On its RNase-like face, the target offers a binder a difficult mixture: greasy strand residues (L4, I6, I30) sit among polar ones (Q31, N61, Q63), with acids at D8, E69 and E79 and bases at R36 and K73. A binder has to fill the greasy patches without burying unpaired polar groups or placing like charges together. The target was the CRISPR-associated endoribonuclease Cas2 from bacteria, possibly a single domain of it. All structures and outcomes here were computed, not measured; they are likely, but remain unverified predictions from a structural model.

Target sequence: MQVLVIYDVENDRIRSKVANACKDYGLQRIQFSAFRGDLSANRMEELFFRLKKILGVDKGNIQMYPMCEKDLKQARGTES

The binder was a nanobody (VHH), numbered sequentially along the chain shown rather than by an antibody scheme. At the start, its framework residue R45 formed a salt bridge with target E69, while CDR2 residues R53 and R54 paired with target D8. CDR2 residues F52 and V57 covered the greasy strands, and W95 of CDR3 lay against target L72.

Starting binder sequence: EVQLVESGGGLVQAGGSLRLSCVASGIDVEKRAIAWYRQPPGNERDWVATIFRRNKVYADSVKGRFTVSRDNAKNTLYLQMNSLEPEDTATYYCWDFNTKIWGQGTLVTVSS

Modelled complex:
Amino acid sequence: MQVLVIYDVENDRIRSKVANACKDYGLQRIQFSAFRGDLSANRMEELFFRLKKILGVDKGNIQMYPMCEKDLKQARGTES
Amino acid sequence: EVQLVESGGGLVQAGGSLRLSCVASGIDVEKRAIAWYRQPPGNERDWVATIFRRNKVYADSVKGRFTVSRDNAKNTLYLQMNSLEPEDTATYYCWDFNTKIWGQGTLVTVSS
């Protein structure tokens, strides 16, 4: 399924780790803080847990959602 | 109670422009990831664009033609649609990521 990851993370080091995790899962950067690509439901969940751990308690917001309406209930977000 | 109300749809000729509005209540559009979707006749809703804080992202089919923006004072999102094509004909919806609320939609018809 086509998945969008969009984020606003203040710390530069943490922001780079978020970007690198997205790249590790084969997502393509489409904006400064946005990535897009094809993921299975399991891979989307794995990436989300990795992004949540990367953000930890640092100030930021990460949103991850499928682009098709039928998959939208699988959308996830984390904020700290 | 969260509400999203789309407006600004109508009939426009190919090559024309139209600006849609999405007025929000019960949420702060400045702090939310909100997306525009469109539903062509007889099809599912397709993603068009998302605005989240400083980030604006677009579907490939509209990139360069559509621009999403926000007016925080009016708690309103806009979708500026330029160089419209018949395949842009659809009902356009706002979607709030957190509440999973849709607006009621506004119809855009692009004639050739």

The first variant carried F52→V, in CDR2. F52 had packed on target I6, Y7, N61 and Q63. Against the target, the F52→V variant was predicted to perform on par with the parent sequence, which stayed unchanged. V52 kept I6 and N61 but no longer reached Y7 or Q63. Nearby, W47 gained an H-bond to Y65, which may have offset the smaller side chain's lost contact.

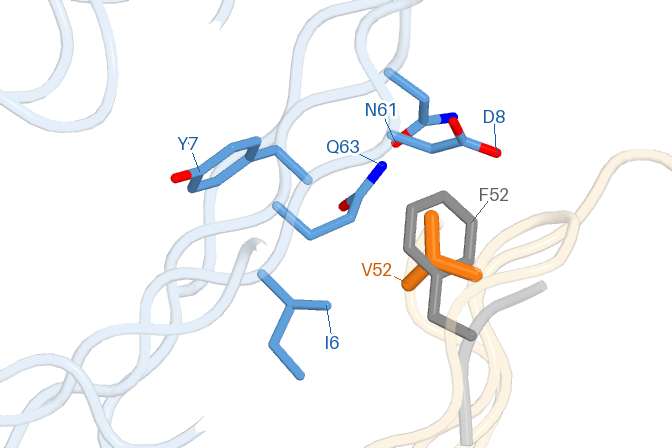
Close-up of F52→V near target I6, Y7, D8, N61 and Q63, with the old side chain in gray, the new one in orange and the target's residues in blue. Throughout, dashed lines are the polar contacts of just the one model drawn; the description keeps to bonds found in a majority of the models.

N98→R came next, in CDR3, where N98 had no steady contact with the target. In summary, the mutation gave predicted binding no direction, up or down, and the parent was kept. R98 found no steady partner either, so its added positive charge probably stayed largely idle.

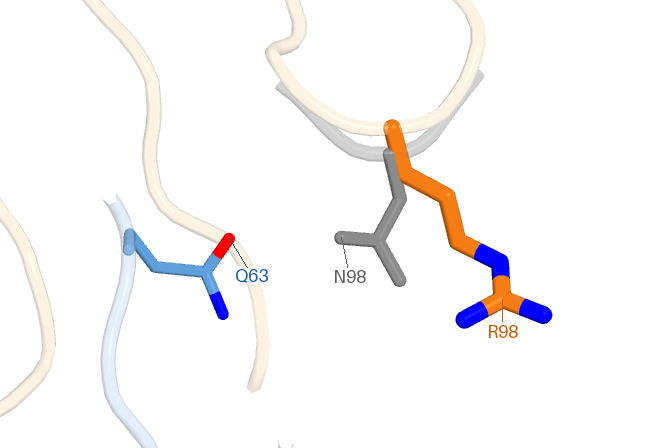
Close-up of N98→R near target Q63.

F97→S replaced a CDR3 aromatic that had packed on target Y65. Engineered into the parent sequence, the mutation was predicted to tighten binding, and S97 was carried forward. S97 still touched Y65 and added an H-bond to Q63. A small polar side chain probably suited this polar spot better than a large greasy one.

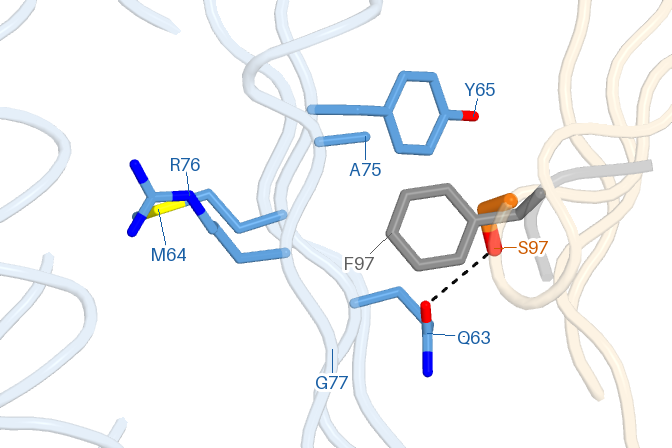
Close-up of F97→S near target Q63, M64, Y65, A75, R76 and G77.

The F52→I/S97→I/T99→S variant changed one CDR2 and two CDR3 positions. In the parent, F52 packed on I6, Y7, D8 and N61, S97 held its H-bond to Q63 and its contact with Y65, and T99 had no steady contact. Binding was computed to hold steady versus the parent, which stayed in place. I52 packed on I6, N61 and Q63, while I97 packed on Q63 and Y65 without the H-bond. Greasy contact may have made up for the lost polar one, though the three effects cannot be separated.

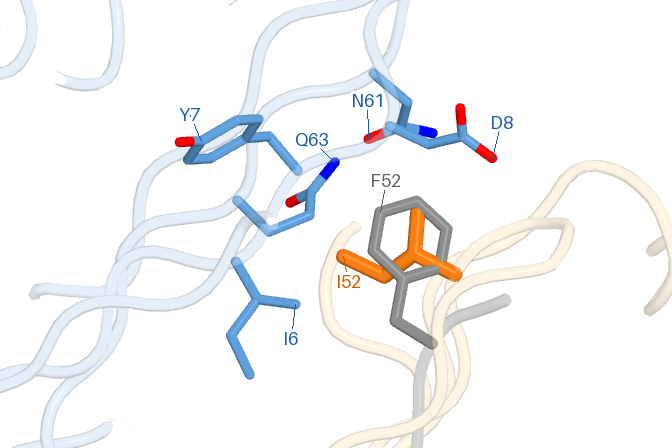
Close-up of F52→I near target I6, Y7, D8, N61 and Q63.

F52→Y kept the aromatic ring in CDR2 and added a hydroxyl, at a position that packed on I6, Y7, D8 and N61. The prediction was a worse binder, so F52 stayed. The model gave no dependable placement for Y52. The extra polar group may have been poorly accommodated in a spot that had accepted purely greasy side chains.

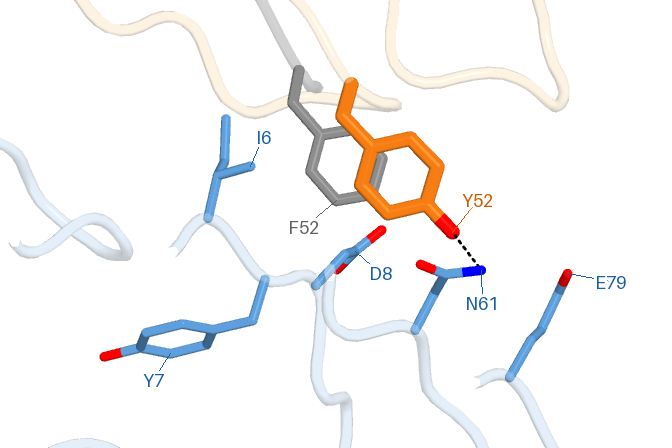
Close-up of F52→Y near target I6, Y7, D8, N61 and E79.

A33→M/T50→D/V57→L altered CDR1 once and CDR2 twice. A33 had packed on Q63; T50 had packed on L4 and H-bonded to Y65; V57 had packed on L4 and I30. Against the target, this variant was predicted to perform far worse than the parent, which was retained. None of the new side chains could be placed with confidence. A negative charge at 50, beside greasy L4, is one plausible cause, but added bulk at 33 or 57 could equally have contributed.

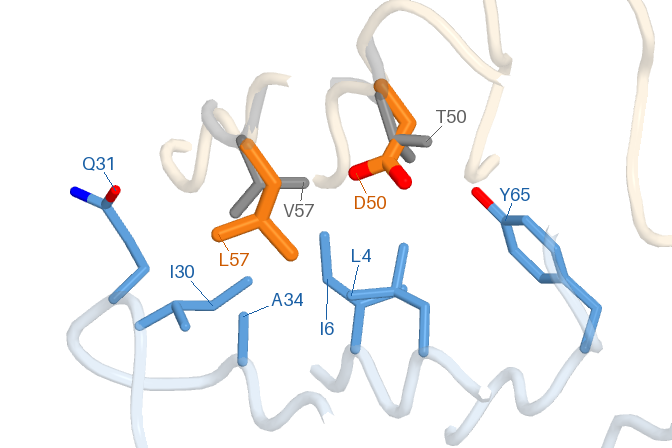
Close-up of V57→L and T50→D, laid onto the earlier design's pose, near target L4, I6, I30, Q31, A34 and Y65.

T50→S/N55→Y/S97→I combined two CDR2 mutations with one in CDR3. T50 and S97 had the contacts already described, and N55 packed on I6, Q31 and S33 while H-bonding to the backbone of S33. The direction of predicted binding was steeply downward, and the parent was kept. The model did not settle on a reliable position for any of the three. The large ring at 55 may have been too bulky, but nothing here isolates it.

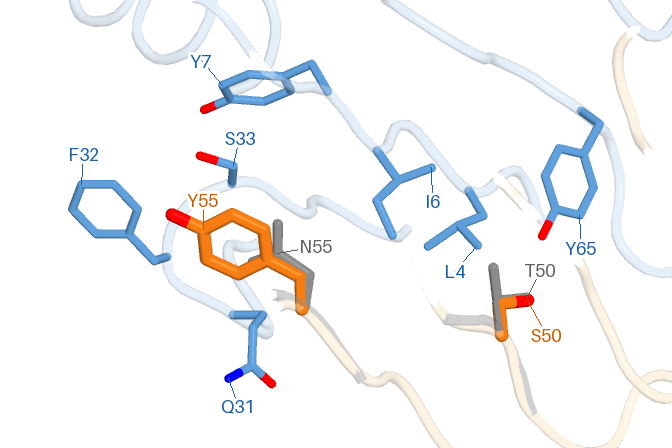
Close-up of N55→Y and T50→S, laid onto the earlier design's pose, near target L4, I6, Y7, Q31, F32, S33 and Y65.

N55→E tested a longer, negatively charged side chain at that same CDR2 position, where N55 touched I6, Q31 and S33. Engineered into the parent sequence, it was predicted to tighten binding, and E55 was carried forward. E55 kept I6 and the H-bond to the backbone of S33, and exchanged Q31 for F32. Its extra length probably helped it reach F32; no basic partner appeared for its charge.

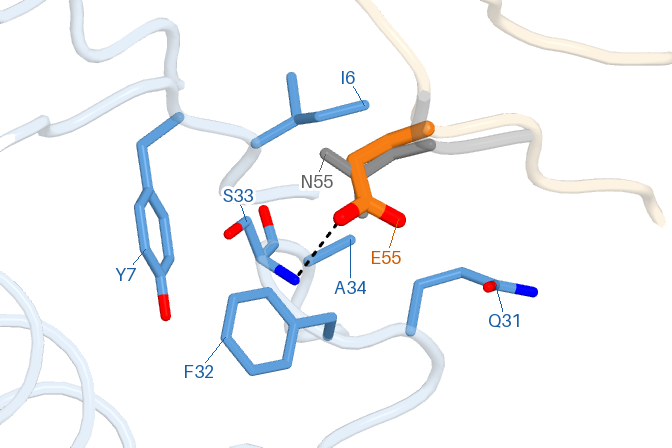
Close-up of N55→E near target I6, Y7, Q31, F32, S33 and A34.

R32→H changed a CDR1 residue that had no steady target contact. Binding was predicted to deteriorate severely versus the parent, so R32 remained. H32 had no trustworthy placement, and the contacts do not explain the size of the loss.

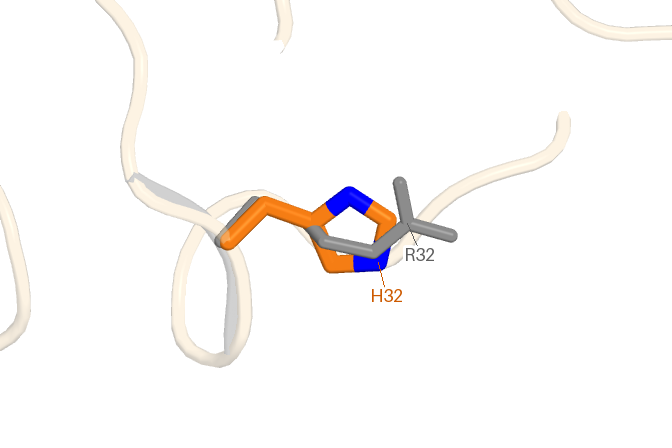
Close-up of R32→H, laid onto the earlier design's pose, with no target residue close enough to be drawn.

A33→T enlarged a small CDR1 side chain that packed on Q63. The prediction was a much worse binder, and A33 was kept. T33 could not be positioned reliably. The added size was probably hard to fit where alanine already sat against the target.

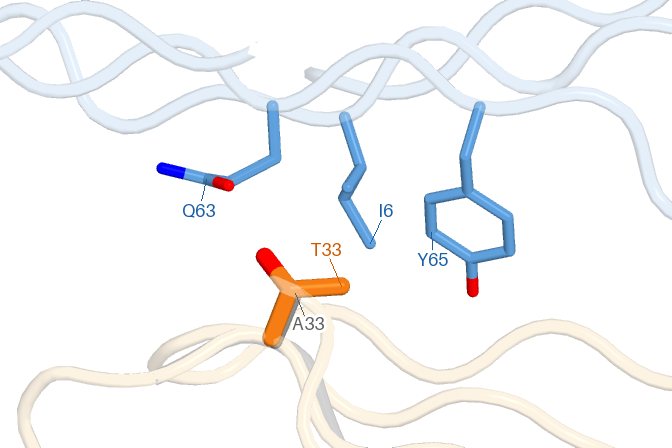
Close-up of A33→T, laid onto the earlier design's pose, near target I6, Q63 and Y65.

F52→W put the largest aromatic side chain into the CDR2 position facing I6, Y7, D8 and N61. Against the target, the F52→W variant was predicted to perform far worse than the parent sequence, which did not change. The pose of W52 was uncertain, and its larger ring system probably exceeded the room available.

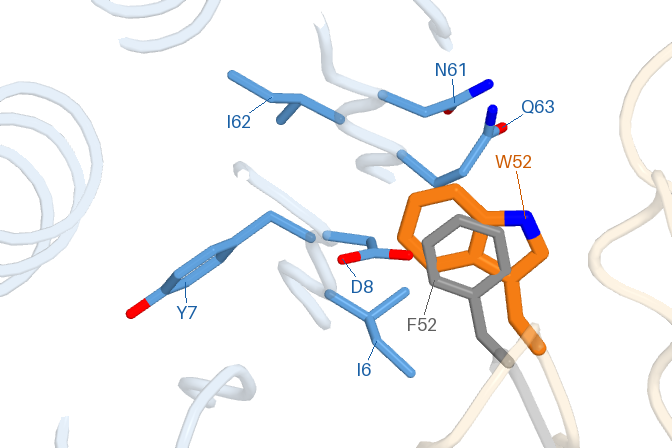
Close-up of F52→W near target I6, Y7, D8, N61, I62 and Q63.

A33→V/K100→P paired a CDR1 mutation with one in CDR3. A33 packed on Q63, and K100 packed on K73 and A75. Predicted binding moved sharply downward, and the parent stayed. Neither new residue was placed with confidence. Extra bulk at 33 and the loss of the flexible lysine at 100 are both possible causes.

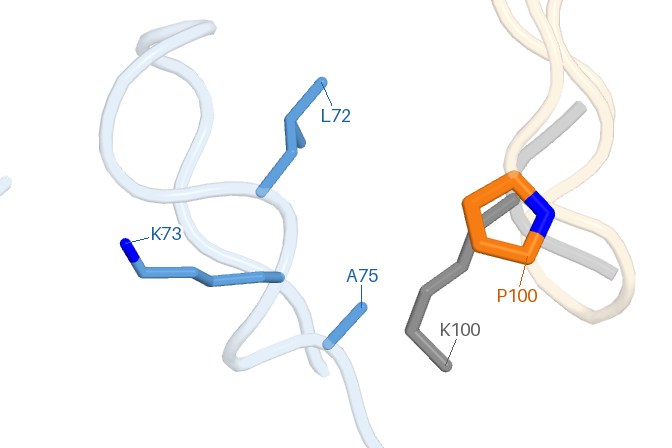
Close-up of K100→P, laid onto the earlier design's pose, near target L72, K73 and A75.

D28→I/K56→R/N98→Q touched CDR1, CDR2 and CDR3. D28 and N98 had no steady target contacts, while K56 used its backbone to H-bond to Q31. Engineered into the parent sequence, the three together were predicted to tighten binding, and all were carried forward. R56 preserved the backbone H-bond, I28 still touched nothing steadily, and Q98 came within marginal reach of N61, Q63 and E79. The longer polar side chain at 98 may have helped, but the gain cannot be assigned to one mutation.

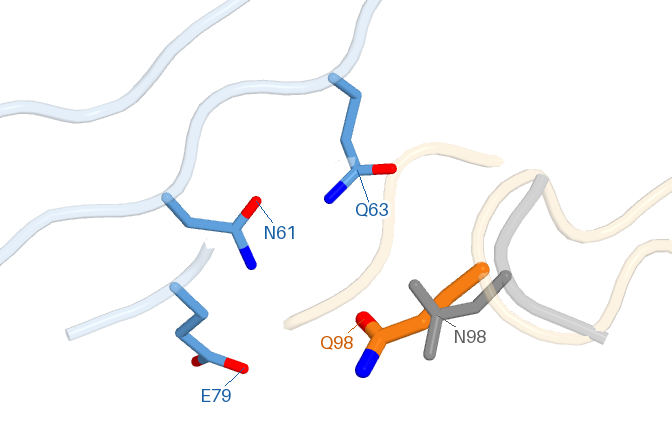
Close-up of N98→Q near target N61, Q63 and E79.

S97→Y returned an aromatic ring to CDR3 in place of the serine that H-bonded to Q63 and packed on Y65. Binding was predicted to deteriorate greatly versus the parent, and S97 was kept. Y97 still packed on Y65 but lost the H-bond to Q63; A33 also lost Q63, and W95 and K100 lost their contacts with A75. The bulky ring probably disturbed its neighbors.

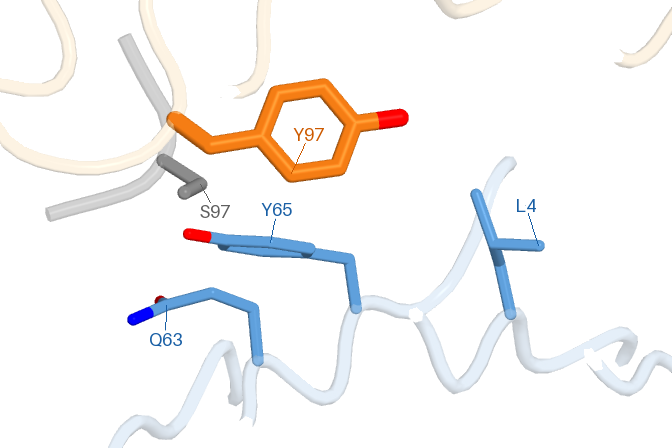
Close-up of S97→Y near target L4, Q63 and Y65.

V29→F/A33→T/S97→Y changed two CDR1 positions and one in CDR3. V29 had no steady contact, A33 packed on Q63, and S97 had the contacts just described. This too was predicted to be a much worse binder, leaving the parent as it was. T33 gained an H-bond to Q63 and R53 a salt bridge with E79, but E55 lost its H-bond to the backbone of S33, and W95 and K100 again lost A75. The new polar contacts apparently did not make up for the added bulk.

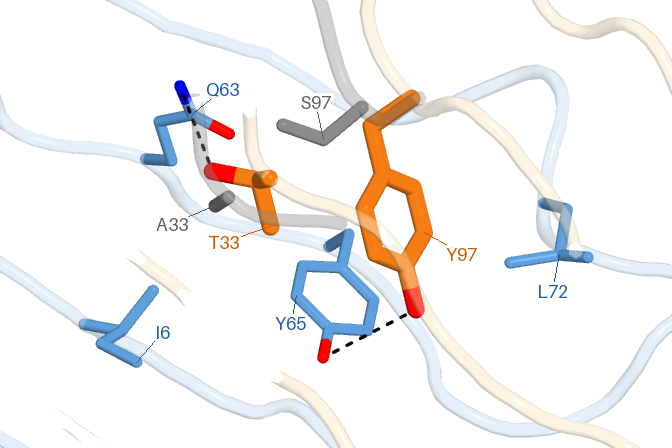
Close-up of S97→Y and A33→T near target I6, Q63, Y65 and L72.

A33→T was then made alone in the current parent, which now carried I28, R56 and Q98; A33 still packed on Q63. Against the target, the variant was predicted to perform far worse than the parent, so A33 stayed. T33 again lacked a reliable pose. As in the earlier parent, even this modest increase in size seemed poorly tolerated.

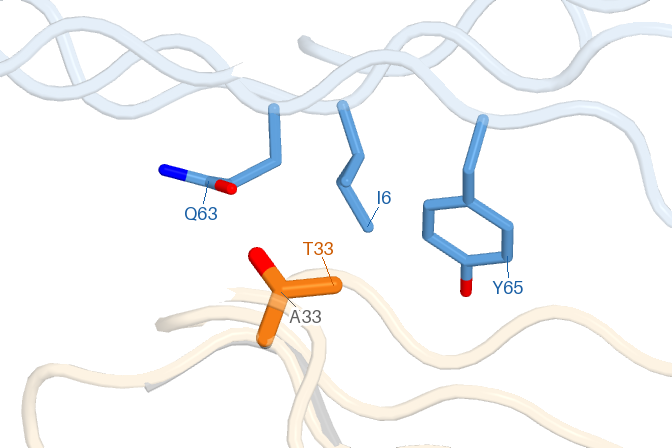
Close-up of A33→T, laid onto the earlier design's pose, near target I6, Q63 and Y65.

Y58→F/T99→S removed a hydroxyl from the end of CDR2 and trimmed a CDR3 side chain. Y58 came only marginally near R36, and T99 had no steady contact. The direction of predicted binding was upward, and both mutations were carried forward. F58 and S99 made no better contacts of their own, though E55 now H-bonded to the backbone of F32. The contacts do not clearly explain the gain or divide it between the two mutations.

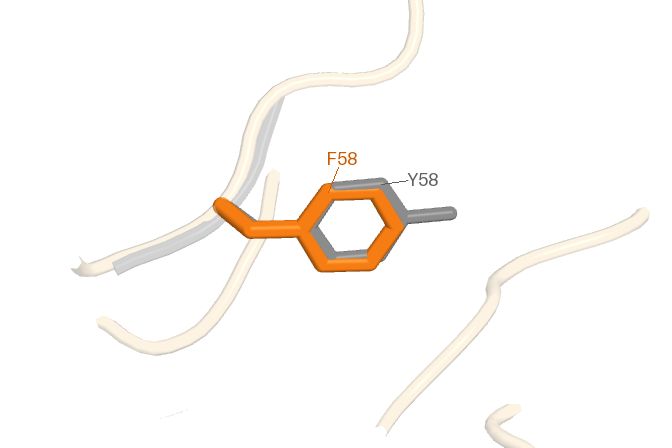
Close-up of Y58→F, with no target residue close enough to be drawn.

The best design overall was this last parent, carrying D28→I, N55→E, K56→R, Y58→F, F97→S, N98→Q and T99→S. It was predicted to bind far better than the starting design, with a confidently modelled interface.

Final binder sequence: EVQLVESGGGLVQAGGSLRLSCVASGIIVEKRAIAWYRQPPGNERDWVATIFRRERVFADSVKGRFTVSRDNAKNTLYLQMNSLEPEDTATYYCWDSQSKIWGQGTLVTVSS

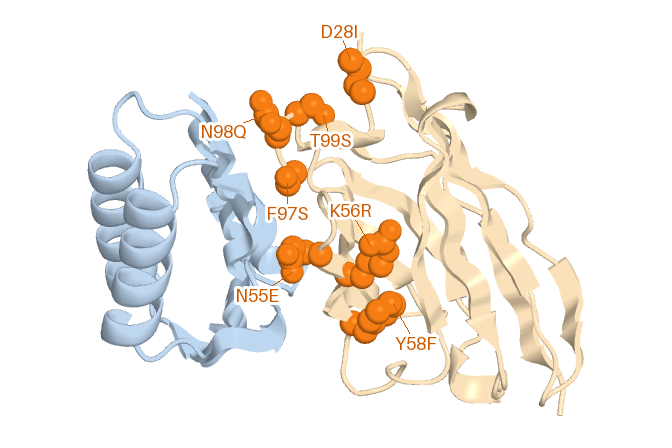
The whole final complex, with the target in pale blue, the binder in pale orange and the side chains that differ from the start as orange spheres.

For this target, the predictions favored a greasy center ringed by matched polar and charged contacts. Position 52 needed a greasy side chain of moderate size: F served well, V and I were tolerated (I only alongside other mutations), and Y and W were disfavored. V57 covered L4 and I30, and W95 packed on Y65, L72 and A75. Position 33 needed to stay as small as alanine, since T was strongly disfavored alone in two parents, and V and M appeared only in failing combinations.

At 97, small, polar serine was favored over F and far over Y; I gave mixed results, always in combinations. At 55, E was favored over N, while Y was seen only in a failing combination. T50, which packed on L4 and H-bonded to Y65, is best kept, although its replacements were never tested alone. Q98 H-bonded to N61 and E79 in the final model, but its benefit was not isolated.

Around the rim, charges should oppose the target's: R53 paired with D8, R45 with E69, and D60 with R36. E44 lay close to E69, a like-charge clash that was never varied and so remains an open question. K100 is worth keeping for its contacts with A75, and R32 too, despite its lack of steady contact. Above all, the predictions advise against extra bulk at 33 and large aromatics at 97.